User: The target is a UPF0033 domain-containing protein from Pseudomonadota, possibly just one domain of it, and the binder is a 90-residue minibinder.
Target sequence: MSDNEQDISVIGSSCPVPLIKLSQAVAEMAQGETLTITGDDPIFEVGVRDFCEANGHEILDVKVHAGGRIEIHIKV
Starting binder: MTIEDIKKVFEKLIELAETGASAESLLELLEEFAGIDGSEEFKEKLKKFKEEIAGADDKEAAKMEIYTEFAIYLSKAYKKLKAEAEAAAS

Here is the predicted structure of the unmutated complex.
């Protein structure tokens, strides 16, 4: 097991919890570091995209999985 | 205000959101934070949040927006304090 790259699961959580947890994780991160956040809320992807636009973070990749799960890779 | 203060507020905010707490409980946490933060800027934000809830047709949506706006404020405050502490230590 390597040292941690941030990897957050908010599966089963709905607005506003995913964005609160994303904000908490980002608060501890230096510019240029990356994290992955996974959620299945219907507005999860839109919410994360809006968050990143408002705060100047870059979305590196979006992976769509079974069961409505969306995995988003973000550079802070 | 300290980095630990902000960490504790984040934890409380998540707990309120996860339990579906009332707007009154959320505003109570924001009042507590305003006392710790002490800035007039945040006190004005809190006044606006109260007005938004009071005037909202959809109070649940107003509450959710306040959660998000407050979390962003906390994240920015945390980053600023952390960056200042790291600069002083170098």
């Amino acid at each position: 097991m390597s040292d941690n790259e941030q990897d957050i699961s908010v599966i089963g959580s709905s607005c506003p919890v995913p964005l609160i947890k994303l904000s908490q994780a980002v608060a501890e991160m230096a510019q240029g570091e990356t994290l992955t956040i996974t959620g299945d809320d219907p507005i999860f992807e839109v919410g994360v995209r809006d968050f990143c636009e408002a705060n100047g973070h870059e979305i590196l990749d979006v992976k769509v999985h079974a069961g409505g799960r969306i995995e988003i890779h973000i550079k802070v | 205000m300290t980095i630990e203060d902000i960490k504790k507020v984040f934890e409380k905010l998540i707990e309120l959101a996860e339990t579906g707490a009332s707007a009154e409980s959320l505003l109570e946490l924001l009042e507590e934070f305003a006392g710790i933060d002490g800035s007039e800027e945040f006190k004005e934000k809190l006044k606006k949040f109260k007005e938004e809830i009071a005037g909202a047709d959809d109070k649940e949506a107003a509450k959710m927006e306040i959660y998000t706006e407050f979390a962003i404020y906390l994240s920015k405050a945390y980053k600023k304090l952390k960056a200042e502490a790291e600069a002083a230590a170098s």
Where do they meet?

Reply: The site is mostly helical, running from the target's C15 to M29, with F51 and N55 alongside. The binder faces it with helices 1 and 4. Every structure and outcome here is a computed prediction, not an experimental measurement.

User: What happens when the first step edits the binder with E11L/Y67L/K79S?

Reply: Predicted affinity falls sharply. Position 11 only grazes the target's Q24 either way. In helix 4, L67 keeps the target's P16 but loses I20, and S79 gives up the lysine's packing against V26 and A27. The binder's S75 also trades the target's S23 for F51. The shorter side chains probably leave the site less covered.

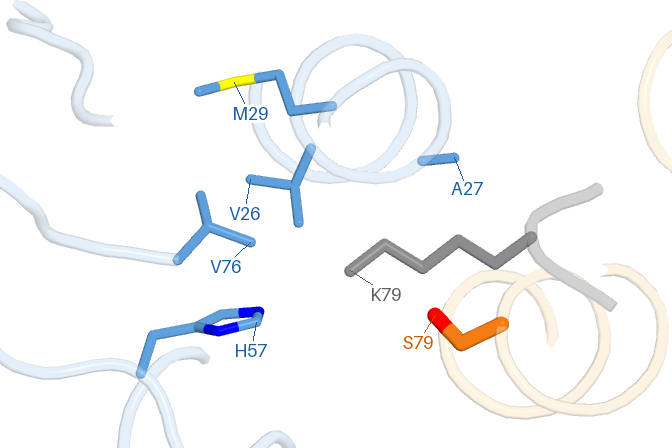
K79S near the target's V26, A27 and M29, with the old side chain gray, the new one orange and target residues blue. In every panel, a dashed line is a polar contact in that particular model; the discussion ignores those that don't recur across predictions.

User: And E18I/Y78R/K82F, from the same start?

Reply: This is a poorer predicted binder. Isoleucine at 18, in helix 1, cannot keep the salt bridge to the target's K21 and hardly reaches V17. R78 adds a hydrogen bond to the backbone of the target's A27, while F82 loses a faint touch on E28. The missing charge pair is one plausible cost.

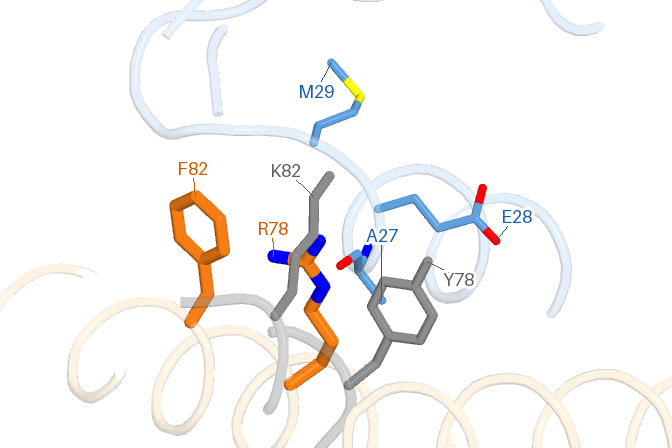
Y78R and K82F near the target's A27, E28 and M29.

User: What about M64S/S75M?

Reply: The modelled interaction gets stronger, and this becomes the parent sequence. In helix 4, serine 75 lay against the target's S23 and hydrogen-bonded to its backbone. Methionine gives up that bond but spans S23, V26, A27 and F51, while S64 loosens the contact with the target's C15. A long, flexible side chain filling a largely nonpolar patch likely explains the gain, though the edits are not separated.

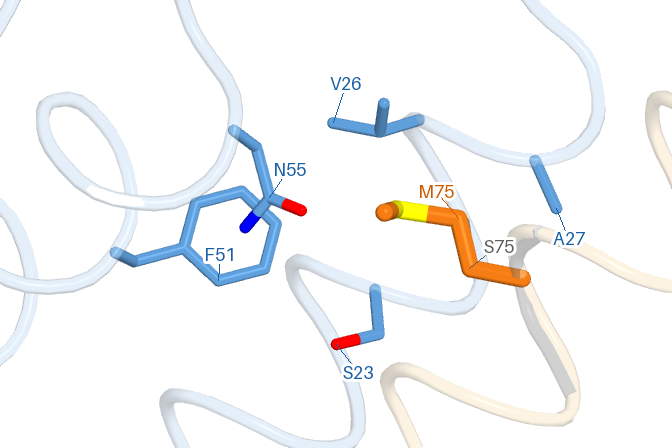
S75M among the target's S23, V26, A27 and F51.

User: How does A71Q/M75F compare with that?

Reply: It underperforms badly in silico. Q71, also in helix 4, stays on the target's I20 and hydrogen-bonds to S23, while F75 extends to N55. However, the binder's I72 loses the target's F51, and its K79 loses V26. The added bulk may push neighbors out of place.

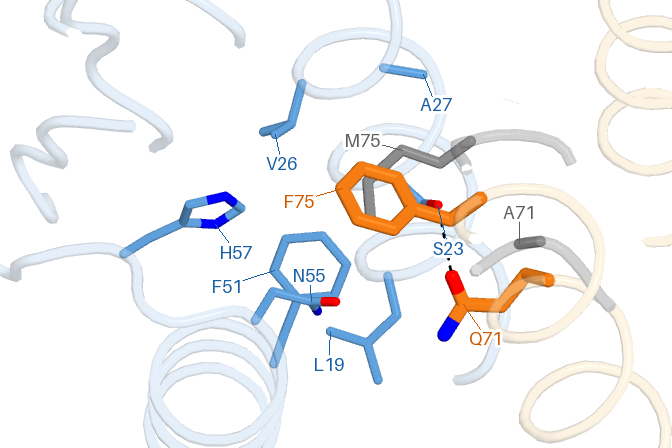
M75F and A71Q near the target's S23, V26, F51 and N55.

User: And F10H/A71Q/K82A?

Reply: It is expected to be a much weaker binder, with no reliable placement on the target. In the parent sequence, F10 rests on the target's S23 and Q24, A71 on I20, and K82 hydrogen-bonds to the E28 backbone. Any of the edits could matter, though A71Q recurs from the previous step.

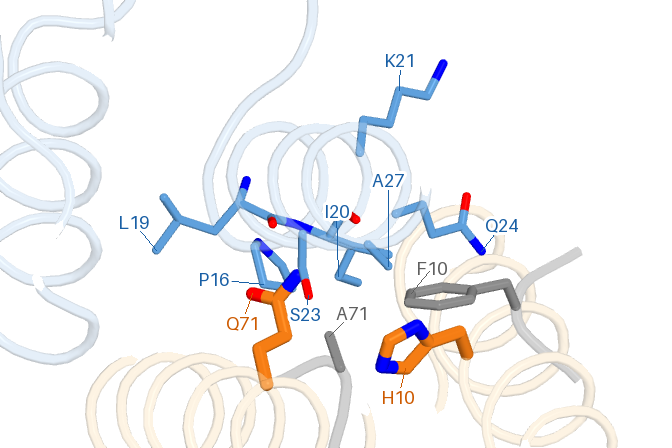
A71Q and F10H near the target's I20, S23 and Q24.

User: What does E18R/A71V do?

Reply: Predicted affinity drops steeply, and the binder's position is again uncertain. Arginine would put a positive charge beside the target's K21, where glutamate formed a salt bridge. Branched valine may also crowd the target's I20 where alanine fits.

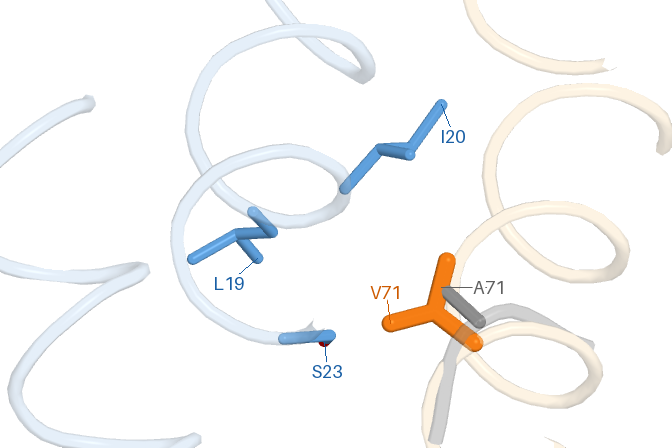
A71V, laid onto the parent sequence's pose, near the target's L19, I20 and S23.

User: How about F10W/E18D/Y78W?

Reply: The modelled interaction gets much weaker. W10 adds a hydrogen bond to the target's S23 and contact with A27, and W78 bonds to the A27 backbone. But D18 loses the target's K21 and most contact with V17, and the binder's K82 releases E28. Aspartate keeps the charge yet seems too short for the salt bridge.

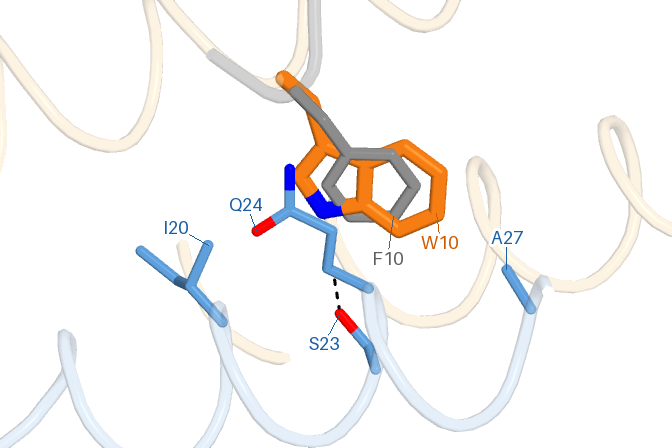
F10W beside the target's S23, Q24 and A27.

User: And F10W/I72Y/K82R?

Reply: This is a far poorer predicted binder. W10 again reaches the target's A27, Y72 stays on F51, and R82 keeps the bond to the E28 backbone. The binder's K7 even gains a salt bridge to the target's E28. The contacts don't explain the decline, although the larger rings may fit awkwardly.

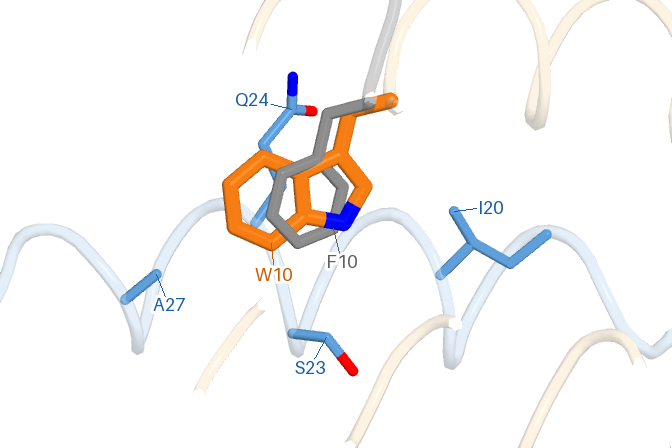
F10W near the target's I20, S23, Q24 and A27.

User: What comes of I53L/M75A/A89N?

Reply: Predicted affinity falls a long way. Binder positions 53 and 89 have no lasting target contact before or after. A75 still touches the target's S23 and A27 but loses V26 and F51, so uncovering those hydrophobic residues is the likeliest cause.

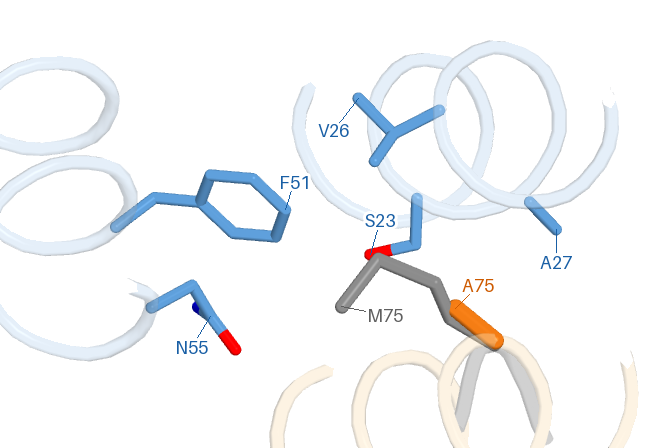
M75A facing the target's S23, V26, A27 and F51.

User: And M75L/K79L?

Reply: It underperforms the parent sequence by a wide margin in silico. L75 trades the target's S23 for N55. L79 loses both the packing on the target's V26 and A27 and the hydrogen bonds to the V26 and M29 backbone, which leucine's side chain cannot make. The binder's Y78 and K82 also leave the target's E28, though K7 pairs with it. This end of helix 4 appears to loosen.

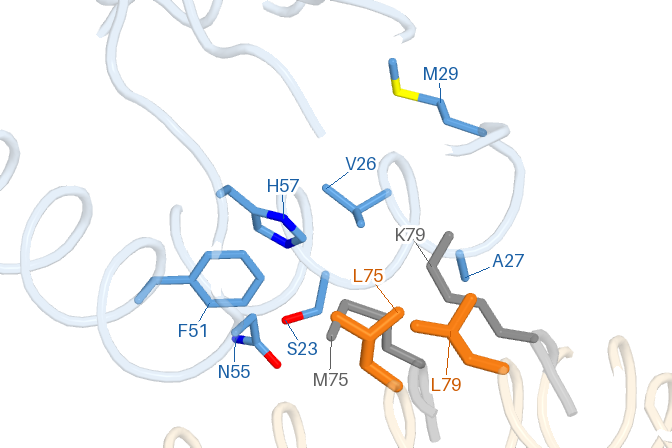
M75L and K79L near the target's S23, V26, A27 and M29.

User: What about A23S/T68I/S90N?

Reply: Predicted affinity rises, and these edits enter the parent sequence. Binder positions 23 and 90 make no sustained target contact. In helix 4, threonine 68 met the target's L19, and isoleucine covers P16 as well. Replacing a hydroxyl with more hydrocarbon suits that nonpolar pair, so T68I is the probable contributor, though it is not tested alone.

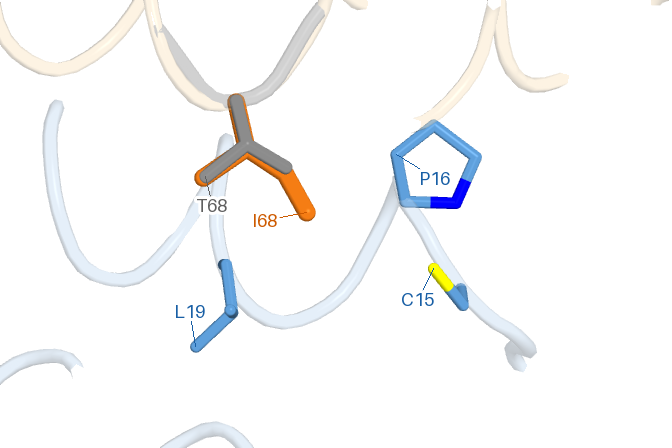
T68I beside the target's C15, P16 and L19.

User: How does I14T/Y67M/Y78F fare?

Reply: It is expected to be a weaker binder. In helix 1, T14 only brushes the target's I20 and K21, which isoleucine pressed against, and the binder's E11 loses its hydrogen bond to the target's Q24. M67 keeps the target's P16 but loses I20, while F78 preserves tyrosine's packing. The binder's A17 and S64 settle against the target's P16, apparently without making up for the exposure of I20.

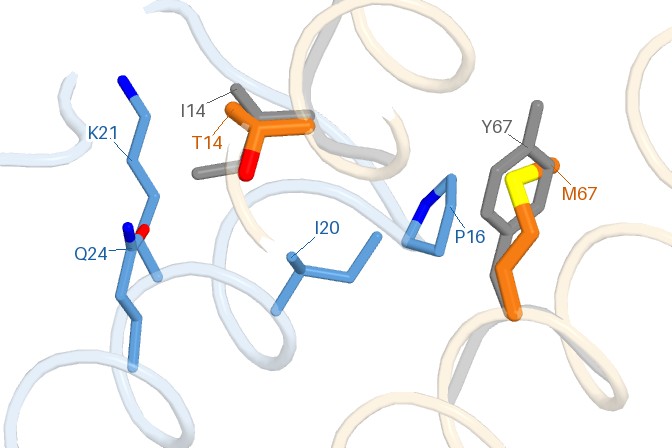
I14T and Y67M near the target's P16, I20 and K21.

User: And K7R/K47R?

Reply: Predicted affinity is about the same, so the parent sequence stays. R7, in helix 1, turns a glancing contact with the target's E28 into a salt bridge, and the binder's Y78 gains a hydrogen bond there. R47 remains off the interface. Polar links at this edge may add little because water competes for them.

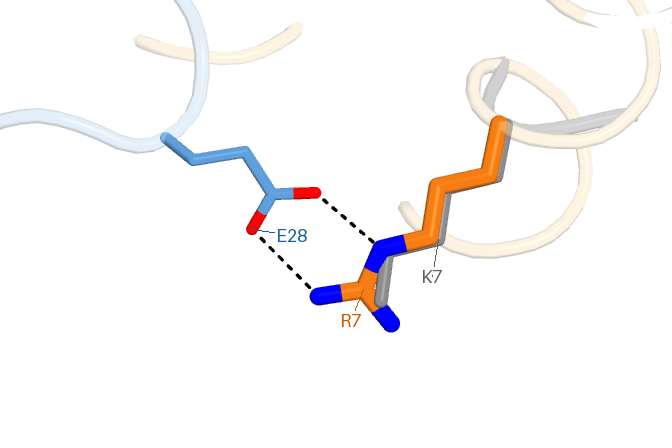
K7R beside the target's E28.

User: What does E11D/S25D/E52L change?

Reply: The modelled interaction holds level, and the edits are not carried forward. Aspartate at 11 keeps glutamate's hydrogen bond to the target's Q24, so either length seems to serve. Binder positions 25 and 52 do not engage the target.

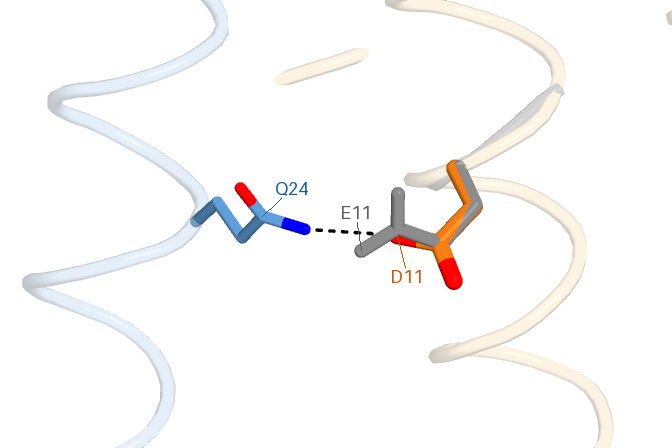
E11D beside the target's Q24.

User: And E11D/A17R?

Reply: This is a much poorer predicted binder, with no dependable docking position. Since E11D was tolerated in the previous step, A17R is the likely cause. The binder's alanine, in helix 1, lies close to the target's P16, V17 and I20, probably leaving no room for a long, charged side chain.

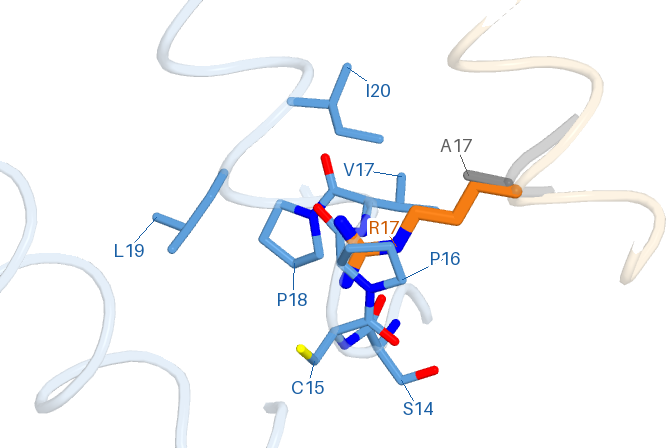
A17R, laid onto the parent sequence's pose, near the target's P16, V17 and I20.

User: What about D37E/K43R?

Reply: It performs about as well in silico, and the parent sequence is kept. Both edits preserve charge, in helices 2 and 3, and neither position has lasting contact with the target before or after.

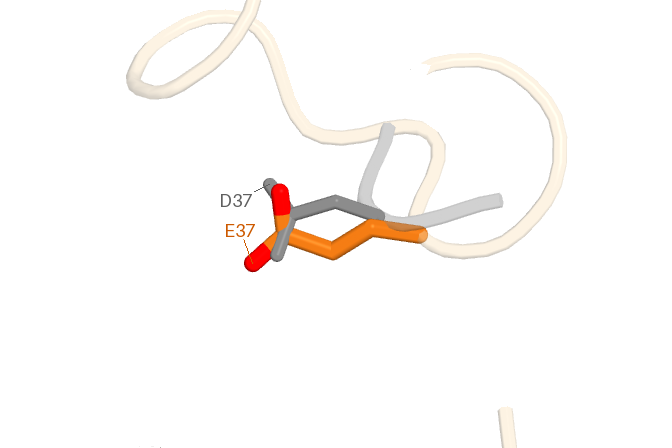
D37E, with no target residue close enough to be drawn.

User: Which design comes out best overall?

Reply: The one carrying A23S/M64S/T68I/S75M/S90N. It is a far better predicted binder than the start, with a confidently modelled interface.
Final binder: MTIEDIKKVFEKLIELAETGASSESLLELLEEFAGIDGSEEFKEKLKKFKEEIAGADDKEAAKSEIYIEFAIYLMKAYKKLKAEAEAAAN

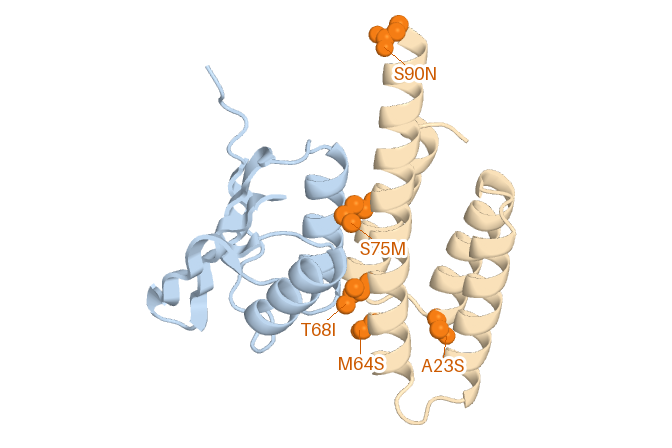
The whole final complex, with the target pale blue, the binder pale orange and side chains that differ from the start as orange spheres.

User: So what does this target want from a binder?

Reply: The predictions favor close-fitting hydrophobic cover. The binder's L13, I14, Y67 and A71 surround the target's I20, while I68 covers P16 and L19. Flexible methionine at 75 spans the target's S23, V26, A27 and F51, with I72 also on F51. The binder's F10 rests on the target's S23 and Q24, and its Y78 on A27 and E28.

Around that core, they favor glutamate at binder position 18 to reach the target's K21, and lysine at 79 to hydrogen-bond to the V26 and M29 backbone. Either acidic residue at 11 can meet the target's Q24.

Most edits come in groups, so individual warnings are inferences. The predictions argue against enlarging the binder's A17 or A71, putting tryptophan at 10, shrinking 14 or 67, or replacing E18, M75 or K79. Extra polar contacts at the rim bring no clear predicted gain, and snug nonpolar packing is the better bet.